Client: What surface does the binder cover?

Consultant: The target is a restriction endonuclease from Leptospira interrogans, possibly just one domain. An antibody Fv lies across its strands and neighboring helices and loops, a patch mixing charged and nonpolar side chains. All structures and binding effects here, however believable, are computed rather than measured.

Client: These are the starting sequences.

Target: MENFGFERLLKNLFIKLGSRETKIVPRSKDKGSDLIVEFYIFDIVPVQISVQAKHWNESNPVKREEIEQLKTGIESDGTNYGLFITSGIYTQEAMDYVEQLYTEGIIIHLIDGLQLSSLLFKESVFDLT

Antibody: VH: EVQLVQSGAEVKKPGESLKISCKGSGYTFTNYYIHWVRQAPGQRLEWMGSINTNKGVTAYNQKFKDRFVFSLDTSVSTAYLQISSLKAEDTAVYYCARGRLTTMEYWGQGTTVTVSS VL: DIQMTQSPSSVSASVGDRVTITCSASQGIDDDLNWYQQKPGKAPKLLIYHADRLASGVPSRFSGSGSGTDFTLTISSLQPEDFATYYCQYDAYPTSTFGGGTKLEIK

A model of the two together, with the target as the first chain:
Amino acid sequence: MENFGFERLLKNLFIKLGSRETKIVPRSKDKGSDLIVEFYIFDIVPVQISVQAKHWNESNPVKREEIEQLKTGIESDGTNYGLFITSGIYTQEAMDYVEQLYTEGIIIHLIDGLQLSSLLFKESVFDLT
Amino acid sequence: EVQLVQSGAEVKKPGESLKISCKGSGYTFTNYYIHWVRQAPGQRLEWMGSINTNKGVTAYNQKFKDRFVFSLDTSVSTAYLQISSLKAEDTAVYYCARGRLTTMEYWGQGTTVTVSS
Amino acid sequence: DIQMTQSPSSVSASVGDRVTITCSASQGIDDDLNWYQQKPGKAPKLLIYHADRLASGVPSRFSGSGSGTDFTLTISSLQPEDFATYYCQYDAYPTSTFGGGTKLEIK
Repeated sequence: MENFGFERLLKNLFIKLGSRETKIVPRSKDKGSDLIVEFYIFDIVPVQISVQAKHWNESNPVKREEIEQLKTGIESDGTNYGLFITSGIYTQEAMDYVEQLYTEGIIIHLIDGLQLSSLLFKESVFDLT
Repeated sequence: EVQLVQSGAEVKKPGESLKISCKGSGYTFTNYYIHWVRQAPGQRLEWMGSINTNKGVTAYNQKFKDRFVFSLDTSVSTAYLQISSLKAEDTAVYYCARGRLTTMEYWGQGTTVTVSS
Repeated sequence: DIQMTQSPSSVSASVGDRVTITCSASQGIDDDLNWYQQKPGKAPKLLIYHADRLASGVPSRFSGSGSGTDFTLTISSLQPEDFATYYCQYDAYPTSTFGGGTKLEIK
């Protein structure tokens, strides 16, 4: 699946998860985010999330450098949080960097391919029989 | 009730500056973007840019990166558009609008700016 | 940059007519398309968002359709109060682009 098709799949997933707005960022305007998503806590408090997405398998793990791109996206977007999603896995260095960023007040959550598959199946975004 | 109330009409001379205010009420001001849209007499709507009211991050249409500055005073739920070194071609109605990201559901009444010698 | 082309630039129709206005994007924009109505001397009013979603308080005679590059706004039975200029908007992030507008006049 090409990365654009993956971003559309994620847009549909976020809508099913209850997002009030989900925008795919055009490549020409990309400053480190692939999508911008807005959810409402208690239907009152908006939370804006900068999202980076990689349709990669386990032989191409997400590295620290990709996390740094999302950090730049958060800063450029002015959002509350970052969310990194891969269909594969993360290196230990990437996970350690996320923890370091947390201590600096920059919050990024990671979703790997197993978690993503579980979400897609649960929400019927990708019908698996 | 959500309302955006803009400051009154301005008549200015070339070279002067002005600052248009846009006060939001009936909602939590810092939860939504404020957009600025220009409409010259008889012309189309023209998106000027936006400001994220949570962190003050701005995005400008390239055409408006010079002389036009967006700012906020969140303590009074107000966004501002400052235009410096006014030119005759700045004559227009200037609107503010509230959007969740980019969908502009609520609009101010507009501020008519006339620049003439 | 994505260009938004509206057609027709103006249309004249009678009360009760079905009116269709189109908006074309120079490349695919998914469903990131809004429609606004503007009456003379007034601020624009959101009619349709996400290509086909009716905004709050908008009469059901208004509808939107399309995805990708070609979008339409339809008024199923034109009313006298529908005299206005209609704008499409590419509702992108971080930037936005309006179409050139379609002026609707009632015969």

Consultant: H: and L: mark the antibody's heavy and light chains, and unprefixed residues are the target's. Numbering is sequential along each chain. Each mutant is compared with the incumbent, the best design so far.

Client: What about L:aspartate 30 to leucine? The aspartate forms salt bridges with Arg8 and Lys11.

Consultant: Predicted affinity is essentially unchanged, so the incumbent stays. Leucine only grazes Phe4, Arg8, Lys11 and Ile24, and L:His50 loses its hydrogen bond to Glu21. These salt bridges seem dispensable, perhaps because neighboring aspartates also reach Lys11.

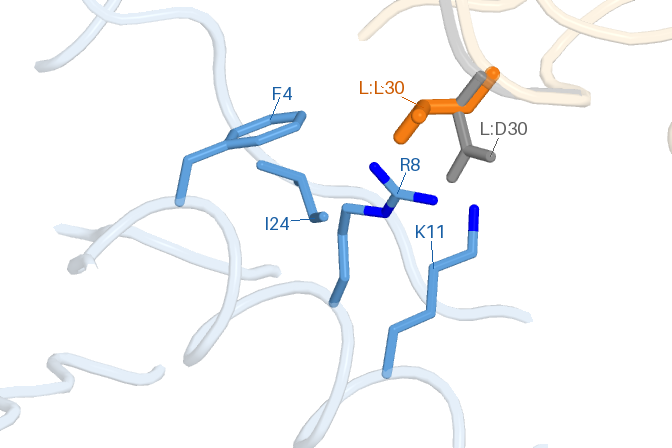
L:aspartate 30 to leucine near Phe4, Arg8, Lys11 and Ile24, with the old side chain gray, the new orange and target residues blue. In every panel, a dashed line is a polar contact in that particular model; the text follows the consensus of the predictions, so the two can differ.

Client: And H:threonine 102 to asparagine? The threonine just brushes Lys23.

Consultant: This is a poorer predicted binder, with no reliable pose. So light a contact doesn't explain that, though branched threonine may help shape the loop.

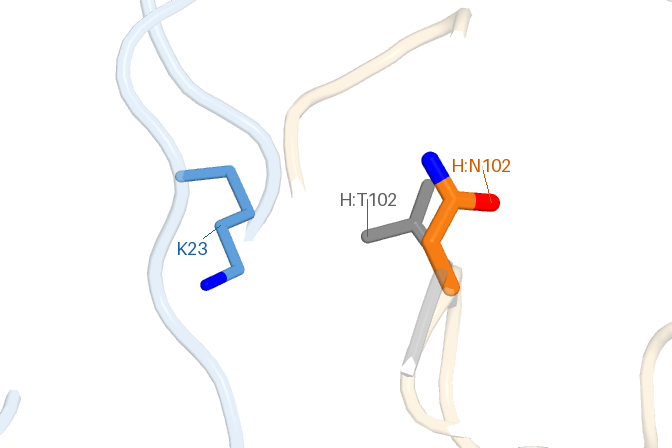
H:threonine 102 to asparagine, beside Lys23.

Client: Take H:arginine 100 to glutamate with L:tyrosine 93 to phenylalanine. The arginine pairs with Glu21 but sits near like-charged Arg20. The tyrosine rests against Lys23, Ile36 and Asp77, hydrogen-bonding to that aspartate's side chain and backbone.

Consultant: The modelled interaction gets much weaker, and its geometry is uncertain. Losing both the salt bridge and the hydroxyl may be too costly in this setting, but neither swap is isolated.

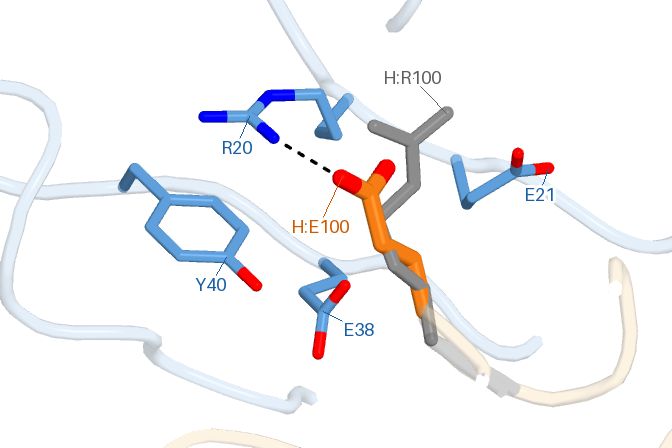
H:arginine 100 to glutamate, with Arg20, Glu21, Glu38 and Tyr40.

Client: How about H:asparagine 54 to tyrosine with H:lysine 55 to histidine? The asparagine skims Gly78 and Asn80; the lysine lies against Gly78 and hydrogen-bonds to Thr79's backbone.

Consultant: The pair is predicted to impair binding severely. No dependable pose emerges; two rings might crowd this target loop.

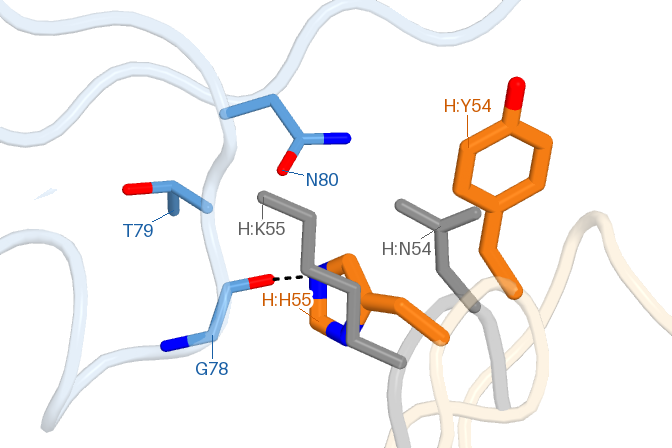
H:asparagine 54 to tyrosine and H:lysine 55 to histidine, near Gly78, Thr79 and Asn80.

Client: Suppose we combine H:lysine 55 to asparagine with L:tyrosine 93 to phenylalanine, changing the partners of Thr79 and Asp77.

Consultant: Predicted affinity falls steeply, leaving no trustworthy pose. Both swaps alter hydrogen bonding to one stretch of target. Removing the hydroxyl without giving Asp77 another partner is a suspect, though unproven.

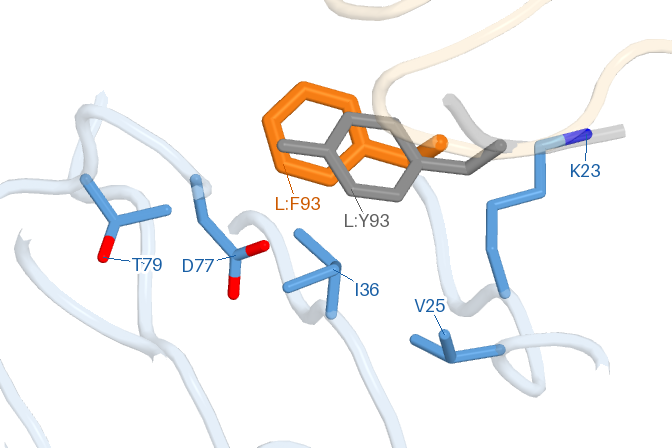
L:tyrosine 93 to phenylalanine, with Lys23, Ile36 and Asp77.

Client: What of L:aspartate 32 to methionine? The aspartate bridges Lys11 and Lys23.

Consultant: That makes a far poorer predicted binder, which can't be placed with confidence. A neutral side chain presumably leaves the lysines' charges less well balanced.

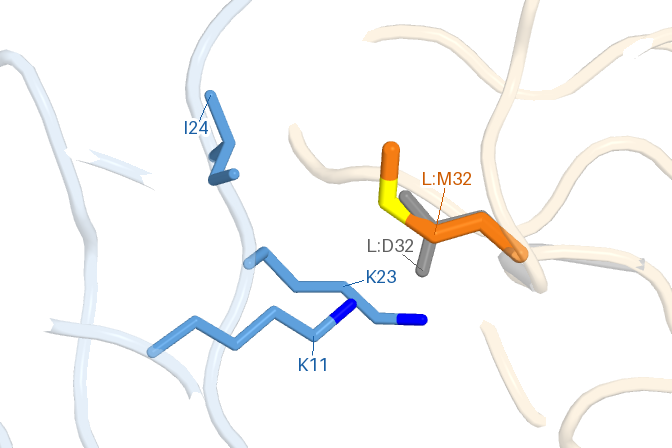
L:aspartate 32 to methionine, near Lys11, Lys23 and Ile24.

Client: Consider L:tyrosine 93 to phenylalanine with L:proline 94 to lysine. The tyrosine bonds to Asp77, and the proline leans on Lys29.

Consultant: The modelled interaction gets stronger, and this mutant becomes the incumbent. Phenylalanine stays against Ile36 and Asp77, while lysine forms a salt bridge with Asp77 and hydrogen-bonds to Ser76's side chain and backbone. Lysine plausibly takes over the hydroxyl's polar job, though the swaps share the credit. Elsewhere, H:Leu101 and H:Thr102 gain backbone hydrogen bonds to Glu21, while H:Arg100 loses its salt bridge.

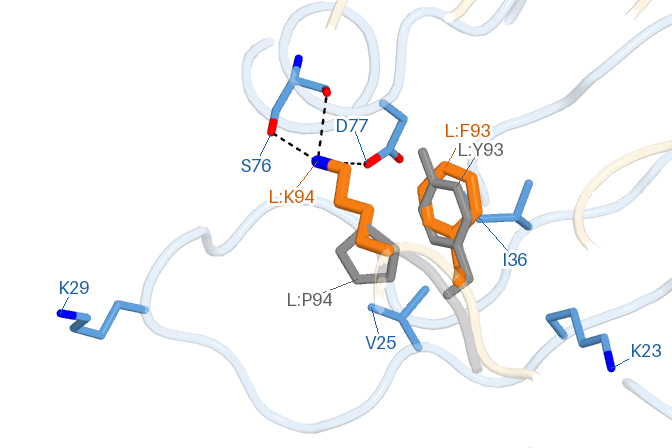
L:tyrosine 93 to phenylalanine and L:proline 94 to lysine, with Lys29, Ile36, Ser76 and Asp77.

Client: And L:aspartate 30 to threonine with L:tyrosine 90 to glycine? The aspartate faces Arg8 and Lys11; the tyrosine hardly reaches Pro26.

Consultant: Predicted affinity falls sharply, and no pose is convincing. Since leucine was tolerated at L:30, I suspect glycine removes support for its own loop, but the pairing leaves that open.

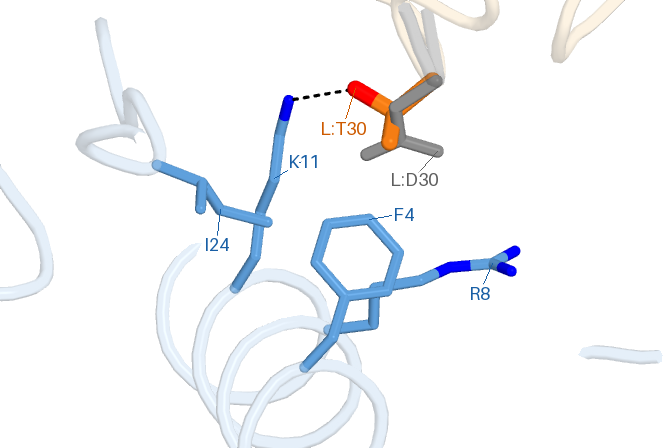
L:aspartate 30 to threonine, near Phe4, Arg8, Lys11 and Ile24.

Client: What does H:asparagine 52 to serine do? The asparagine hydrogen-bonds to Gly78's backbone.

Consultant: It is predicted to improve binding and is carried forward. Serine nestles against Gly78. H:Asn31 gains a backbone hydrogen bond to Gln48, and H:Tyr32 bonds to Tyr40 and meets Pro46. The smaller side chain may let the heavy chain settle closer.

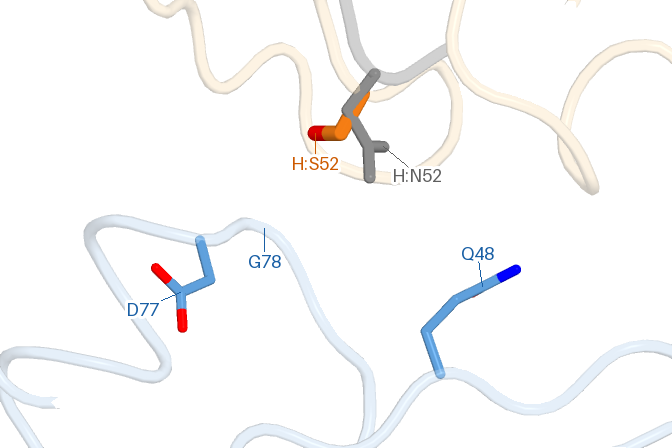
H:asparagine 52 to serine, with Gln48, Asp77 and Gly78.

Client: How does L:phenylalanine 93 to threonine fare? The ring covers Ile36 and Asp77.

Consultant: The modelled interaction gets considerably weaker. Threonine touches Lys23 and Ile36 but no longer packs against Asp77, and H:Thr102 and L:His50 lose hydrogen bonds to Glu21. It is probably too small to fill the space.

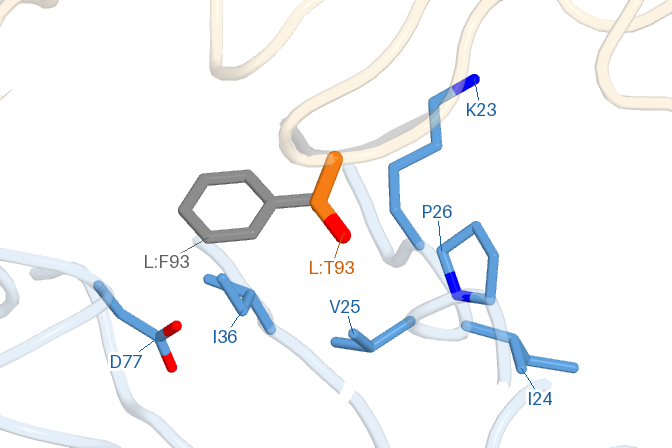
L:phenylalanine 93 to threonine, near Lys23, Val25, Ile36 and Asp77.

Client: Take L:aspartate 32 to glutamate with L:aspartate 91 to methionine. Both aspartates pair with Lys23; L:Asp91 also bonds to it through the backbone and sits near like-charged Glu21.

Consultant: This mutant is a much poorer predicted binder, without a credible pose. One acid is lengthened and the other removed, and either could upset the arrangement around Lys23.

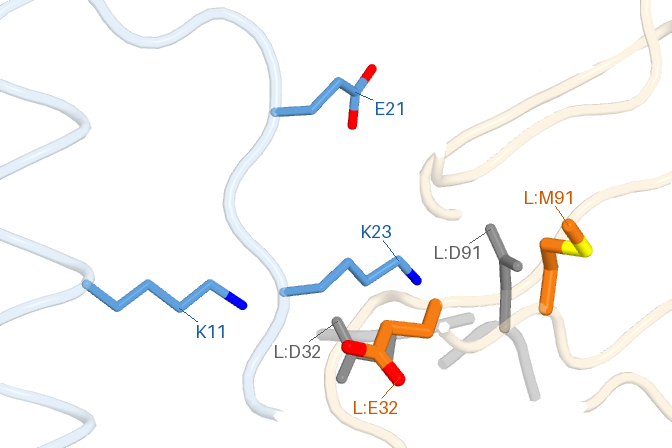
L:aspartate 32 to glutamate and L:aspartate 91 to methionine, with Lys11, Glu21 and Lys23.

Client: What about H:lysine 55 to glycine with H:threonine 103 to asparagine? The lysine contacts Gly78 and Thr79, and the threonine hydrogen-bonds to Glu21.

Consultant: Together they are predicted to impair binding greatly. The pose is unresolved. Glycine offers no side chain for bonding, and asparagine may miss Glu21; either could be responsible.

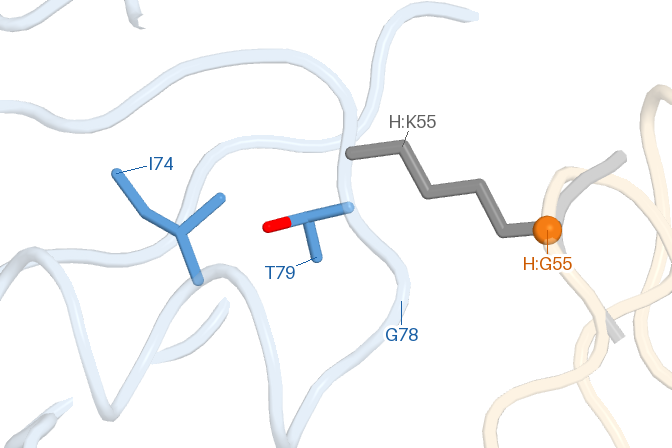
H:lysine 55 to glycine, near Ile74, Gly78 and Thr79.

Client: And H:lysine 55 to asparagine with H:arginine 100 to glutamate? The lysine still bonds to Thr79's backbone, while the arginine now just rests against Glu21.

Consultant: Predicted affinity rises, giving a new incumbent. Asparagine hydrogen-bonds to Glu75's backbone. Glutamate forms a salt bridge with Arg20, bonds to Tyr40, and packs against it and Glu38, despite the latter's like charge. H:Glu105 also pairs with Arg20, and H:Ser52 bonds to Gly78's backbone, though L:His50 loses its bond to Glu21.

Both swaps appeared earlier in poorer predicted binders, so context seems to matter. L:Lys94 and H:Ser52 are now present, and the arginine had no salt bridge left to lose.

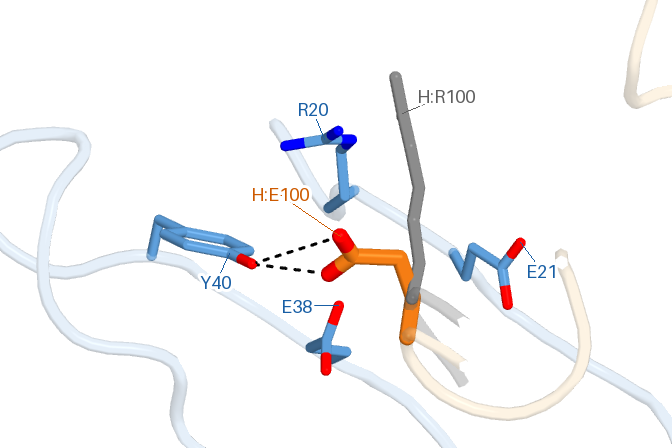
H:arginine 100 to glutamate, with Arg20, Glu21, Glu38 and Tyr40.

Client: Consider H:leucine 101 to histidine with L:aspartate 30 to tryptophan. The leucine nests among Glu21, Ile36, Val37, Glu38 and Gln48, its backbone bonding to Glu21. The aspartate pairs with Arg8 and Lys11.

Consultant: The modelled interaction gets far weaker, with no clear pose. A polar ring may fit leucine's niche badly, though tryptophan's bulk could also interfere.

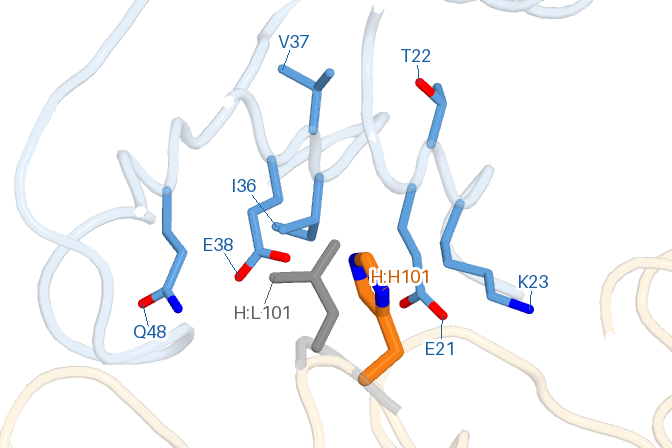
H:leucine 101 to histidine, with Glu21, Ile36, Val37, Glu38 and Gln48.

Client: How about H:asparagine 54 to threonine with L:aspartate 30 to alanine? The asparagine now bonds to Thr79's backbone, and the aspartate holds Arg8 and Lys11.

Consultant: Predicted affinity falls a long way. Threonine merely grazes Gly78 and Asn80, and alanine scarcely reaches Arg8. Despite some new packing, H:Asn55 and L:Lys94 lose their bonds to the target backbone, and H:Glu105 loses Arg20. Polar contacts appear to loosen widely, with neither swap singled out.

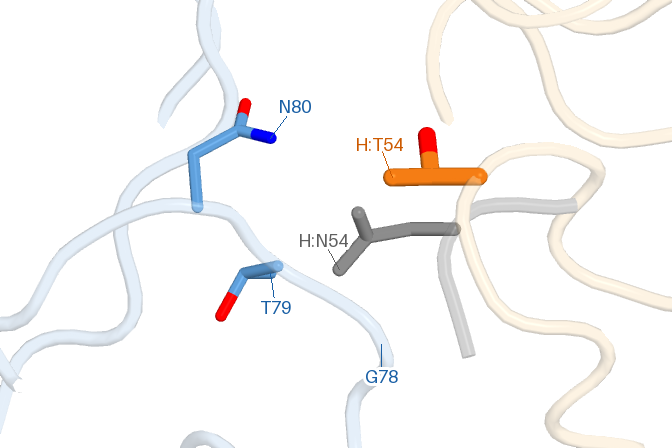
H:asparagine 54 to threonine, near Gly78, Thr79 and Asn80.

Client: What of L:phenylalanine 93 to tyrosine, the starting residue? The ring sits against Val25, Ile36 and Asp77.

Consultant: It is a far poorer predicted binder, and its placement is unreliable. With L:Lys94 already engaging Asp77, the hydroxyl may lack room or a partner.

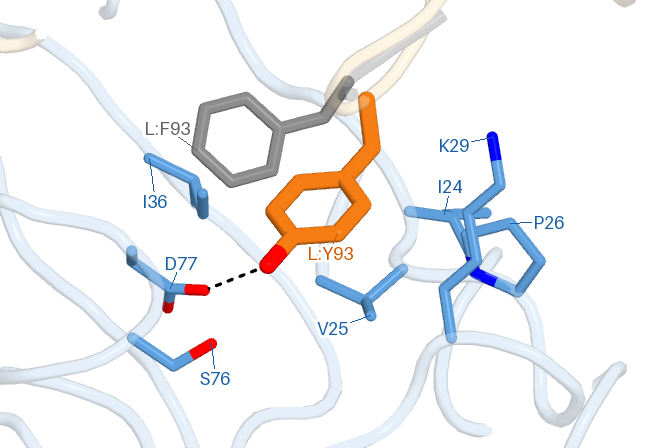
L:phenylalanine 93 to tyrosine, with Val25, Ile36, Ser76 and Asp77.

Client: And H:leucine 101 to asparagine? The leucine fills the space by Glu21, Ile36, Val37, Glu38 and Gln48.

Consultant: This swap alone is predicted to impair binding severely, and yields no firm pose. Asparagine is nearly leucine's size, which suggests that nonpolar character matters here.

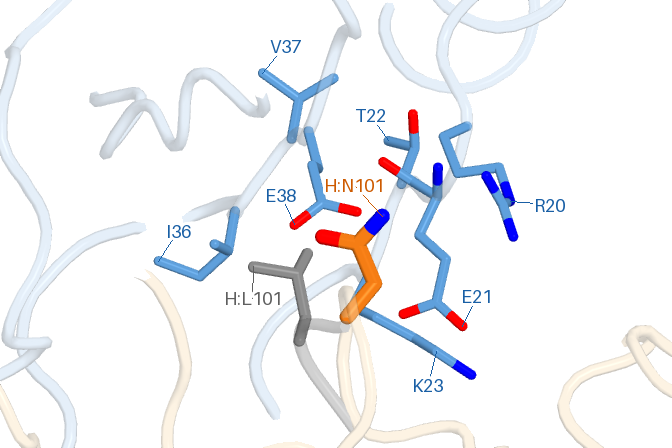
H:leucine 101 to asparagine, near Glu21, Ile36, Val37 and Glu38.

Client: Which design comes out best?

Consultant: The incumbent carrying H:Ser52, H:Asn55, H:Glu100, L:Phe93 and L:Lys94. It is a far better predicted binder than the start, with a confidently modelled interface.

Its sequence: VH: EVQLVQSGAEVKKPGESLKISCKGSGYTFTNYYIHWVRQAPGQRLEWMGSISTNNGVTAYNQKFKDRFVFSLDTSVSTAYLQISSLKAEDTAVYYCARGELTTMEYWGQGTTVTVSS VL: DIQMTQSPSSVSASVGDRVTITCSASQGIDDDLNWYQQKPGKAPKLLIYHADRLASGVPSRFSGSGSGTDFTLTISSLQPEDFATYYCQYDAFKTSTFGGGTKLEIK

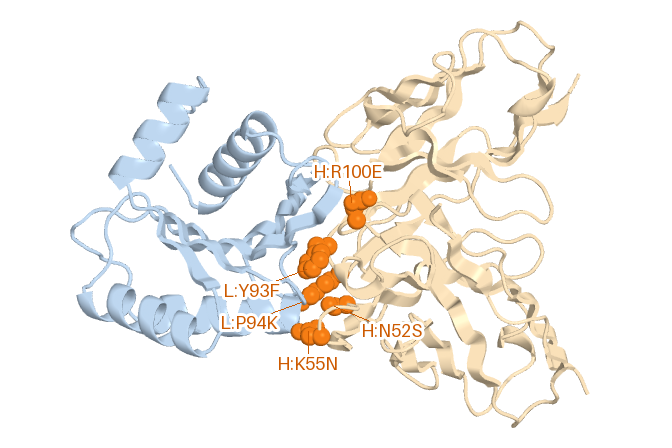
The whole final complex, with the target pale blue, the binder pale orange and side chains differing from the start as orange spheres.

Client: So what does this target want from a binder?

Consultant: The predictions favor nonpolar packing around Ile36, from H:Leu101 and L:Phe93, flanked by matched charges. Acids at L:32 and L:91 meet Lys23, with L:Asp32 also reaching Lys11. L:Lys94 meets Asp77, and in that setting H:Glu100 suits Arg20. Compact polar residues, H:Ser52, H:Asn54 and H:Asn55, bond to the backbone between Glu75 and Thr79, while H:Thr102 and H:Thr103 hold Glu21.

They disfavor a polar side chain at H:101, asparagine at H:102, losing the charge at L:32, and shrinking or hydroxylating L:Phe93 once L:Lys94 is present. Evidence from paired swaps is less certain, and predicted affinity can respond differently to the same swap as its surroundings change.